An arginine stands out in this site. It sits on a target helix, long and positively charged, with greasy side chains close by. A binder here has to satisfy that charge and still cover the oily surface around it.

The target is a WYL domain-containing protein from Burkholderiales. WYL domains are common in bacterial transcription regulators.

Target sequence: MITTIALNELSAAQRRRLAYIEFRVWFYGEVTRKNVLDRFDLATAAGTRDMALYRELAPQNVLYEGKAYRYRSTFTPLFEHREERVLAMLTAGFGEGEPAPLAESLPNAVPARLNQPPLDTLATVTRAIHGGYPLRLTYHSMKTGAVPREIVPHALVDSGLRWHARAYDRTKGEFRDLVLTRMEKVEPIDREDGQYRVQAHELRAADAQWQKVITLELVPHPAHPHPSSIARDFGMGAGGSLQVTLRAAVAGYVLRQWQVDCSPDARLSGRDFRLWLANTTQLQGIDNAVLAPGFV

The binder was a minibinder of 73 residues.

Starting design: MKELKRPLTVKLEDGSTLTIPAGTEPFSVLPMSDDPNMAIAFFRYKGYKLNILAKYDPDKGEYKVLDVDVVKE

Here is the predicted structure of the unmutated complex.
Amino acid sequence: MITTIALNELSAAQRRRLAYIEFRVWFYGEVTRKNVLDRFDLATAAGTRDMALYRELAPQNVLYEGKAYRYRSTFTPLFEHREERVLAMLTAGFGEGEPAPLAESLPNAVPARLNQPPLDTLATVTRAIHGGYPLRLTYHSMKTGAVPREIVPHALVDSGLRWHARAYDRTKGEFRDLVLTRMEKVEPIDREDGQYRVQAHELRAADAQWQKVITLELVPHPAHPHPSSIARDFGMGAGGSLQVTLRAAVAGYVLRQWQVDCSPDARLSGRDFRLWLANTTQLQGIDNAVLAPGFV
Amino acid sequence: MKELKRPLTVKLEDGSTLTIPAGTEPFSVLPMSDDPNMAIAFFRYKGYKLNILAKYDPDKGEYKVLDVDVVKE
Repeated sequence: MITTIALNELSAAQRRRLAYIEFRVWFYGEVTRKNVLDRFDLATAAGTRDMALYRELAPQNVLYEGKAYRYRSTFTPLFEHREERVLAMLTAGFGEGEPAPLAESLPNAVPARLNQPPLDTLATVTRAIHGGYPLRLTYHSMKTGAVPREIVPHALVDSGLRWHARAYDRTKGEFRDLVLTRMEKVEPIDREDGQYRVQAHELRAADAQWQKVITLELVPHPAHPHPSSIARDFGMGAGGSLQVTLRAAVAGYVLRQWQVDCSPDARLSGRDFRLWLANTTQLQGIDNAVLAPGFV
Repeated sequence: MKELKRPLTVKLEDGSTLTIPAGTEPFSVLPMSDDPNMAIAFFRYKGYKLNILAKYDPDKGEYKVLDVDVVKE
């Protein structure tokens, strides 16, 4: 006789490890015992037990293949996952475990983001990023309305306002940032479909804007009467400047979010621009530089 | 697995030990679907809940405990 075990029969520590197993299956499409051992510094037998226990609790979620548990389309989460914690784990490697609120927090005012992707949409995209395979979806374009797309996603991008998947857009023939909340009916292309094969020009390595790294020199705005206060505020040190290295693919988003005057003549002086981009020529040839304030 | 064949000693978070006697019966057993010689067994003893990974040793006719997780009820 096989008896189902309730999650509350497990220790909090063990539930945290099972939630991590589920997170990897859902958002990466796979989990290995080594992933669990490394994350939690476990002995081999403890990792074996936790992996096996997850499969026995959620056989619809995983299948064992190639020494890994792999995502199944019958997946139904055992644990609660929150979009913000999931995105933190995917991009920064923290936000561990079961998403339980603290009993108390400091008084605060942290508004929710308006533009939170549904977990199913996010997971379908992140599995494709990890697995390197294409997707079909309906995209709600702000210019044309709902249109079909085929994409090869390769990265997540936070513009400060919303999350994007950076992808080769087969419909447009170029790399683009697609807003996750504008995606609908996101599905893997079937492995037996002739459109499943990913070409070399569709991969992250071929994304010139992603591969290009630039260094921005940020200085106190020339029109500001208190440059030393700005330098202190941004930690500029004795040199009076801040150098920031980033991918060209995100430069326009970051400069807009930071409210940097990127005009060559520093014409955006005023209440909103404390910083000026001293080396504006670095933005030449960058696709999203149009987002940078004052850049021609 | 019907019972522990040997006493099982575990170390608790406070550094003390708990010994579960031979003959103690699990309240639930989950056989592993990919290894018929392995099971996860669950015990309650003296206000603690335990789950163990055990592997059947056919030479000795008994399960060997490979790992234990313990939590206070």

The distinctive arginine is the target's Arg49. In the starting design it met the binder's Ile40, Asn51, Leu53 and Asp67. Around it lay more positive charge (Arg15, Arg17, Arg55), an oily patch that included Ile5, Ala52 and Leu53, and the acids Glu9 and Glu56.

Every structure and every outcome below was computed; nothing was measured at the bench. Each trial changed the working design, meaning the best one so far.

## Trial 1: Val71Ala

Val71 sat on the binder's last strand, its side chain against the target's Ser11. The substitution trimmed it to alanine.

Swapped into the starting design, Val71Ala was predicted to boost binding to the target, and it became the working design. Ala71 still touched Ser11. Nearby, the binder's Phe42 now reached the target's Leu10, while Lys49 gave up its salt bridge with Glu9 and lay near the like-charged Arg15. A smaller side chain may simply have fitted better beside Ser11.

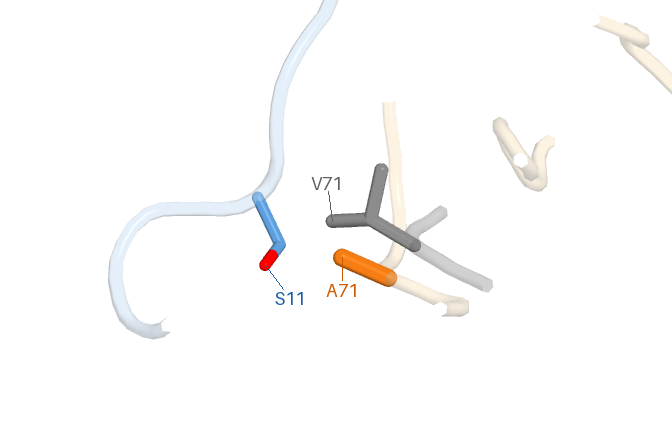
Val71Ala in close-up, with the old side chain in gray, the new one in orange and the target's Ser11 in blue. Each close-up shows one of several predicted models, with close polar atoms joined by dashes; the description keeps to bonds found in a majority of the models.

## Trial 2: Asp69Pro

Asp69, also on the last strand, formed a salt bridge with the target's Arg17, hydrogen-bonded to Ser11 and lay against Gln14. Proline replaced it.

Predicted affinity for the target after Asp69Pro was greatly reduced, so the working design stayed as it was. The variant could not be placed with confidence, so its contacts cannot be read. Proline has no charge to offer Arg17, which probably contributed to the loss.

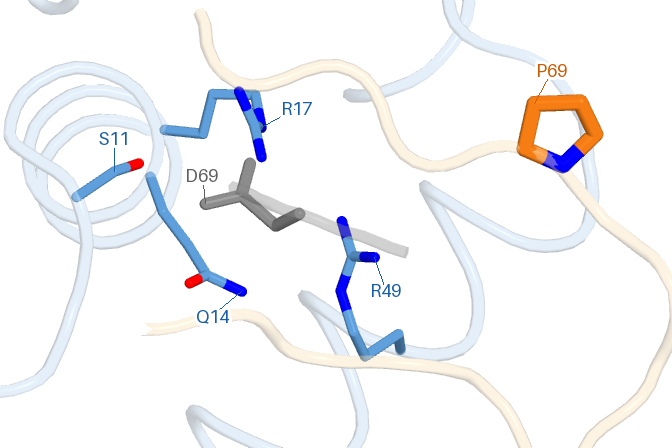
Asp69Pro laid onto the earlier design's pose, with the target's Ser11, Gln14, Arg17 and Arg49.

## Trial 3: Arg44His/Lys49Asn

Two neighbouring positive residues changed together. Arg44, on strand 4, held a salt bridge with the target's Glu9. Lys49, on strand 5, lay against Glu9 and hydrogen-bonded through its side chain to the backbone of Asn8, with Arg15 close by.

The double substitution was predicted to make the binder bind the target about as well as before, so it was not carried forward. His44 found no lasting partner, Asn49 only grazed Glu9, and Phe42 lost Leu10. Moving a positive charge away from Arg15 may have offset some of this, but the contacts do not settle the matter.

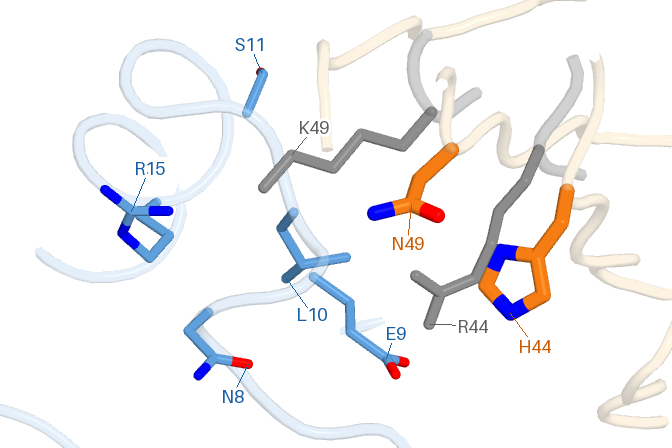
Arg44His and Lys49Asn, with the target's Asn8, Glu9, Leu10, Ser11 and Arg15.

## Trial 4: Leu30Gln/Leu53Lys

Both edits replaced a leucine with a polar residue. Leu30, on strand 3, covered the target's Thr3 and Ile5. The binder's Leu53, on strand 5, lay against Thr48 and Arg49.

The Leu30Gln/Leu53Lys variant's predicted affinity for the target decreased sharply, and the working design was kept. No trustworthy pose emerged. Both substitutions removed oily surface, and Lys53 would have brought positive charge towards Arg49. The pair does not show which change mattered more.

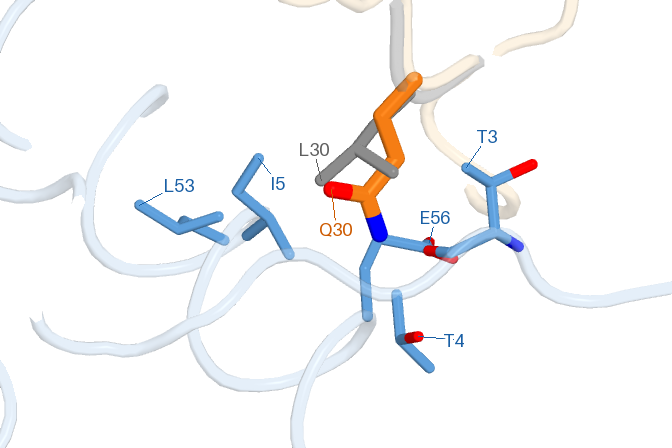
Leu30Gln laid onto the earlier design's pose, with the target's Thr3, Thr4, Ile5, Leu53 and Glu56.

## Trial 5: Asp34Gln/Ile40Tyr

Asp34, in a loop, paired its negative charge with the target's Arg55. Ile40, on strand 4, nestled against Arg49, Ala52 and Leu53 of the target. Glutamine and tyrosine took their places.

The predicted outcome was a large loss of affinity, and neither edit was kept. The model again gave no reliable placement. Glutamine is neutral and cannot form a salt bridge with Arg55, while tyrosine is much bulkier than isoleucine. Either could have done the damage.

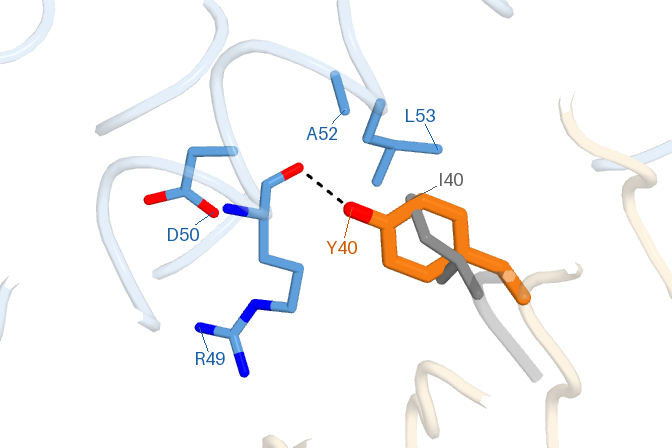
Ile40Tyr in close-up, with the target's Arg49, Asp50, Ala52 and Leu53.

## Trial 6: Asp69Tyr

This trial returned to Asp69, still bridging to the target's Arg17, hydrogen-bonded to Ser11 and resting on Gln14. This time the replacement was a large aromatic residue, tyrosine.

Modelling suggested that Asp69Tyr, versus the working design, greatly loosened binding to the target; the aspartate stayed. The new contacts could not be resolved. Like proline, tyrosine lacks the negative charge that had faced Arg17, and that shared feature is the likeliest reason.

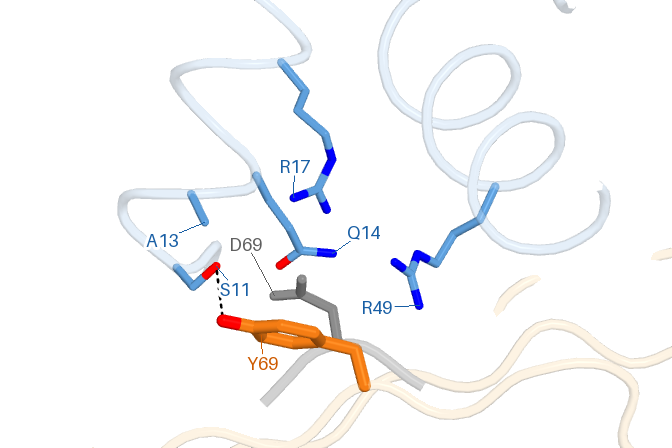
Asp69Tyr in close-up, with the target's Ser11, Ala13, Gln14, Arg17 and Arg49.

## Trial 7: Leu30Ile/Asp34Glu

Two earlier positions came back with gentler changes. Leu30 still covered the target's Thr3 and Ile5, and Asp34 still held its salt bridge with Arg55. Isoleucine kept the first side chain oily; glutamate kept the second acidic and made it longer.

Swapped into the working design, the pair was predicted to boost binding, and both edits were carried forward. Ile30 now lay against the target's Glu56. Glu34 kept the salt bridge with Arg55 and also touched and hydrogen-bonded to Tyr69. The longer acid's extra reach is a plausible reason, though the pair leaves the credit undivided.

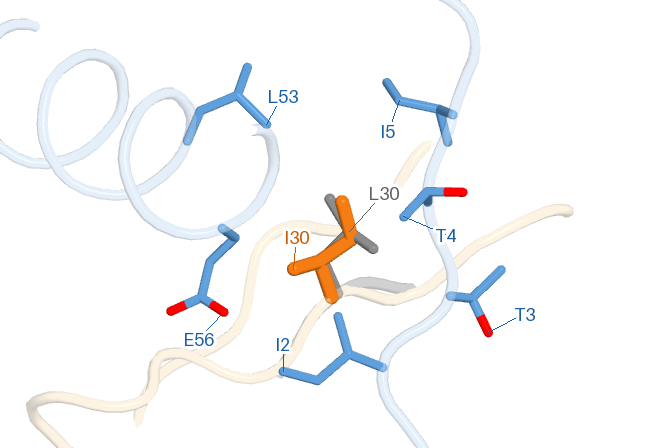
Leu30Ile in close-up, with the target's Ile2, Thr3, Thr4, Ile5, Leu53 and Glu56.

## Trial 8: Met32Val/Asp67Ser

Met32, in a loop, touched the target's Ala52. Asp67, on the last strand, lay over Ala45 and Ala46 and formed a salt bridge with Arg49. Valine and serine replaced them.

Predicted affinity for the target after Met32Val/Asp67Ser improved, and this became the working design. Val32 kept Ala52. Ser67 kept Ala45 and exchanged the salt bridge for a hydrogen bond to Arg49, which also received one from the backbone of the binder's Val68. That second bond may have helped make up for the lost charge, but the two edits cannot be separated.

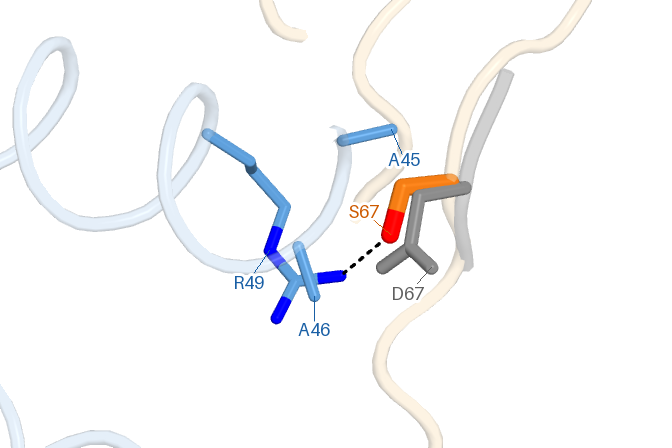
Asp67Ser in close-up, with the target's Ala45, Ala46 and Arg49.

## Trial 9: Phe42Met

Phe42, on strand 4, lay across the target's Ile5, Leu10 and Leu53. Methionine is also oily, but flexible and not aromatic.

Phe42Met was predicted to make the binder bind the target far worse, so phenylalanine stayed. Met42 kept only Ile5. The binder's Phe27 also lost Ile5, and Lys49 lost its hydrogen bonds to the backbones of Asn8 and Leu10. The ring's broad surface was probably what held this oily patch together.

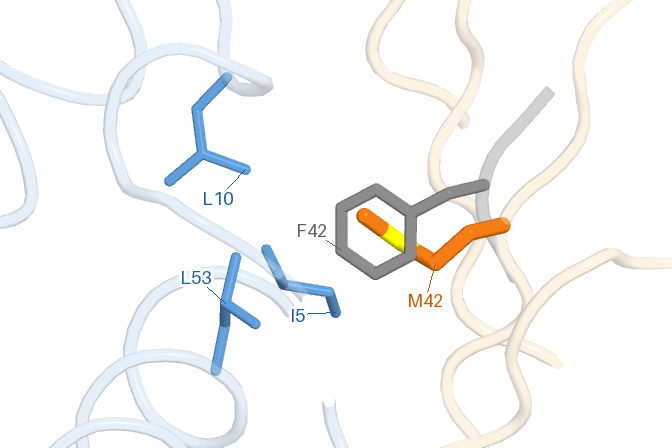
Phe42Met in close-up, with the target's Ile5, Leu10 and Leu53.

## Trial 10: Phe27Lys/Asn51Ser

Phe27, on strand 3, rested on the target's Ile5 and Glu9. Asn51, on strand 5, hydrogen-bonded to Gln14. Lysine and serine came in together.

The variant's predicted affinity for the target decreased, and the working design stood. Lys27 gained a salt bridge with Glu9 but no longer covered Ile5. Ser51 kept the bond to Gln14, while Val68's backbone lost its bond to Arg49. The new charge pair perhaps did not repay the lost oily contact.

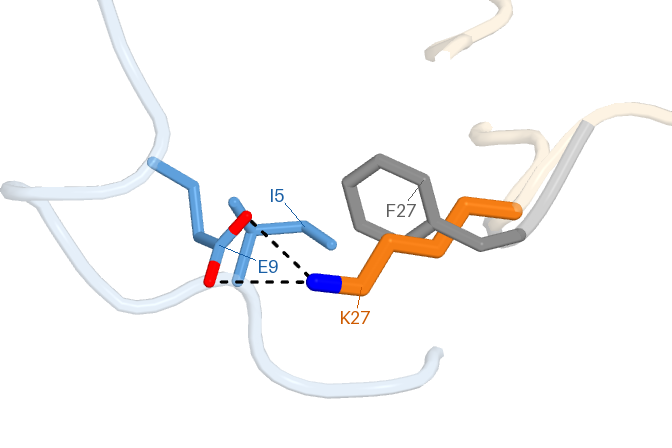
Phe27Lys in close-up, with the target's Ile5 and Glu9.

## Trial 11: Ser33Ala/Phe42Val

Ser33, in a loop, hydrogen-bonded to the target's Glu56 through both side chain and backbone. Phe42 still spanned Ile5, Leu10 and Leu53. Both residues were cut down, to alanine and valine.

The predicted outcome was a loss of affinity, and neither edit was kept. The binder settled in a shifted position. Ala33 touched Tyr64 instead of bonding to Glu56, and Val42 reached only Ile5. Some contacts appeared elsewhere, including a salt bridge between Lys49 and Glu9. Valine's smaller surface may explain part of the loss, but Ser33Ala may share the blame.

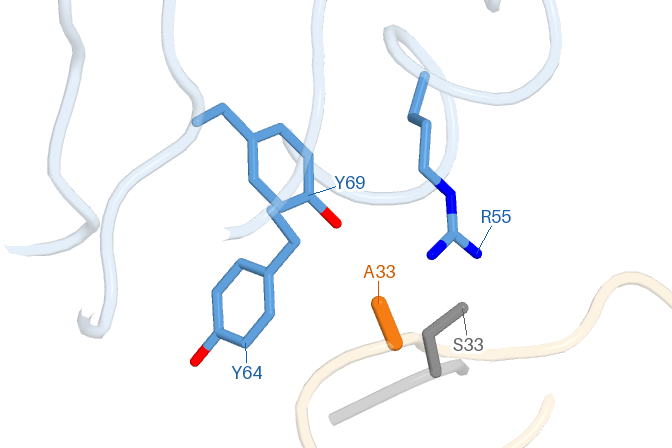
Ser33Ala, with the old binder laid onto the new pose, and the target's Arg55, Tyr64 and Tyr69.

## Trial 12: Val29Leu/Asn51Phe

Val29, on strand 3, made only slight contact with the target's Ile2. Asn51 hydrogen-bonded to Gln14. The edits brought in leucine and phenylalanine.

The modelled complex suggested that the pair, versus the working design, loosened binding greatly, and it was dropped. Leu29 still made only marginal contact. Phe51 lay against Gln14 and Arg49 but lost the hydrogen bond, and Lys49's bonds were rearranged. A bulky, oily ring probably suited this polar spot poorly.

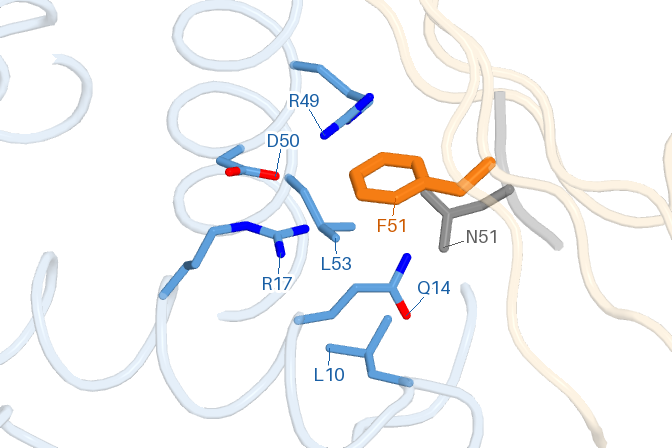
Asn51Phe in close-up, with the target's Leu10, Gln14, Arg17, Arg49, Asp50 and Leu53.

## Trial 13: Pro31Ala/Val32Phe

Pro31, at the end of strand 3, brushed the target's Glu56. Its neighbour Val32 touched Ala52. Alanine and phenylalanine replaced them.

Swapped into the working design, the pair was predicted to impair binding severely, and it was not adopted. Phe32 still met Ala52, but the binder's Ile40 no longer did, and Glu34 lost Tyr69. The larger ring may have pushed its neighbours aside, though losing the proline could also have mattered.

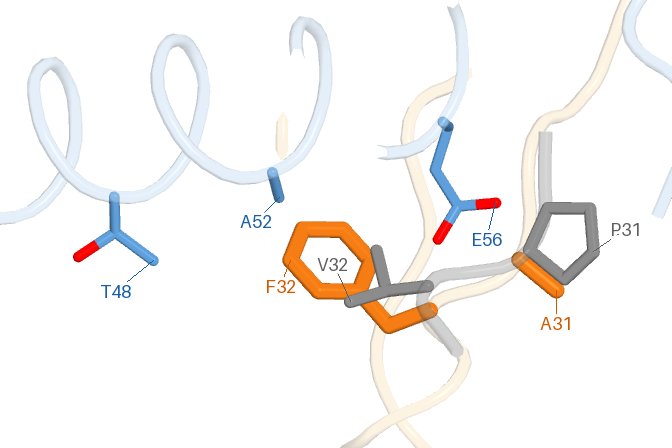
Pro31Ala and Val32Phe, with the target's Thr48, Ala52 and Glu56.

## Trial 14: Ile30Val/Ala71Gln

Ile30 lay against the target's Thr4, Ile5 and Glu56, and Ala71 against Ser11. The edits shortened the first side chain and lengthened the second.

Predicted affinity for the target after Ile30Val/Ala71Gln was greatly reduced, and the working design stood. Val30 lost Thr4. Gln71 kept Ser11 and gained a hydrogen bond to the backbone of Glu9, yet Phe27 lost Ile5. These modest changes do not fully explain so large a drop.

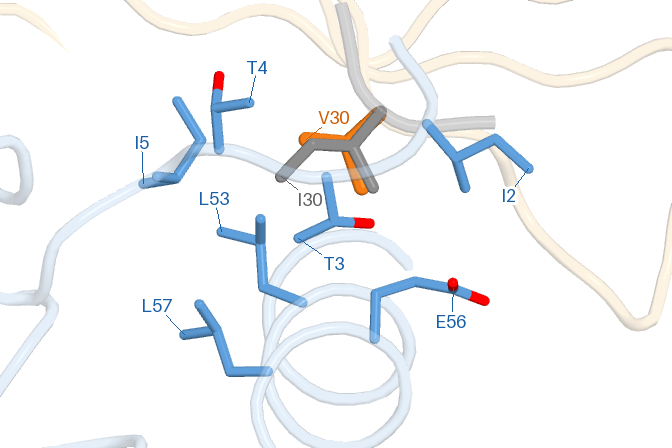
Ile30Val in close-up, with the target's Ile2, Thr3, Thr4, Ile5, Leu53, Glu56 and Leu57.

## What this target wants from a binder

The best design overall was the one reached in trial 8, carrying Val71Ala, Leu30Ile, Asp34Glu, Met32Val and Asp67Ser. It was predicted to bind far better than the starting design.

Final design: MKELKRPLTVKLEDGSTLTIPAGTEPFSVIPVSEDPNMAIAFFRYKGYKLNILAKYDPDKGEYKVLSVDVAKE

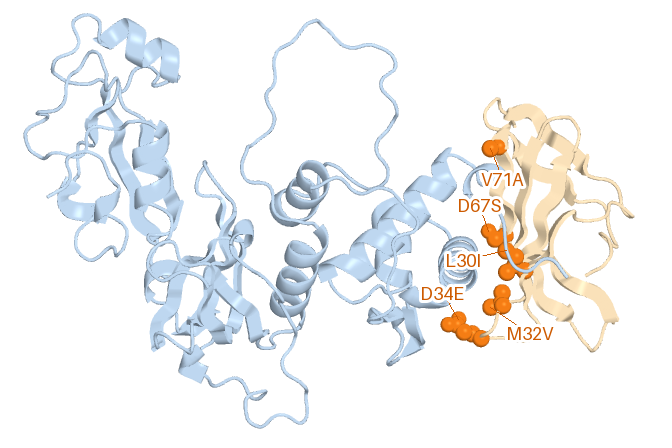
The whole final complex, with the target in pale blue, the binder in pale orange and the side chains that differ from the start as orange spheres.

The predictions favor an acid at position 69, facing the target's Arg17; both neutral replacements, each tested alone, were costly. An acid also looks right at 34, opposite Arg55, with glutamate adding Tyr69, though that position changed only in pairs.

They favor phenylalanine at 42 over the target's Ile5, Leu10 and Leu53, since methionine alone cost a great deal. Phe27 appears to support the same patch. Oily residues also seem to suit 30, 40 and 53, with isoleucine the best seen at 30. Shape matters as well as oiliness, so neither a polar residue nor a bulkier ring is a safe exchange.

Small residues did well at 71, beside Ser11, and at 32, beside Ala52. Asn51 is best left polar for Gln14, and Ser33 is worth keeping for Glu56. At 67, serine's hydrogen bond to Arg49 was compatible with better predicted binding, so that arginine need not always be met by an acid. Positions 44 and 49 looked more forgiving when changed together. Most of these lessons come from paired edits and should be held loosely until each change is tested alone.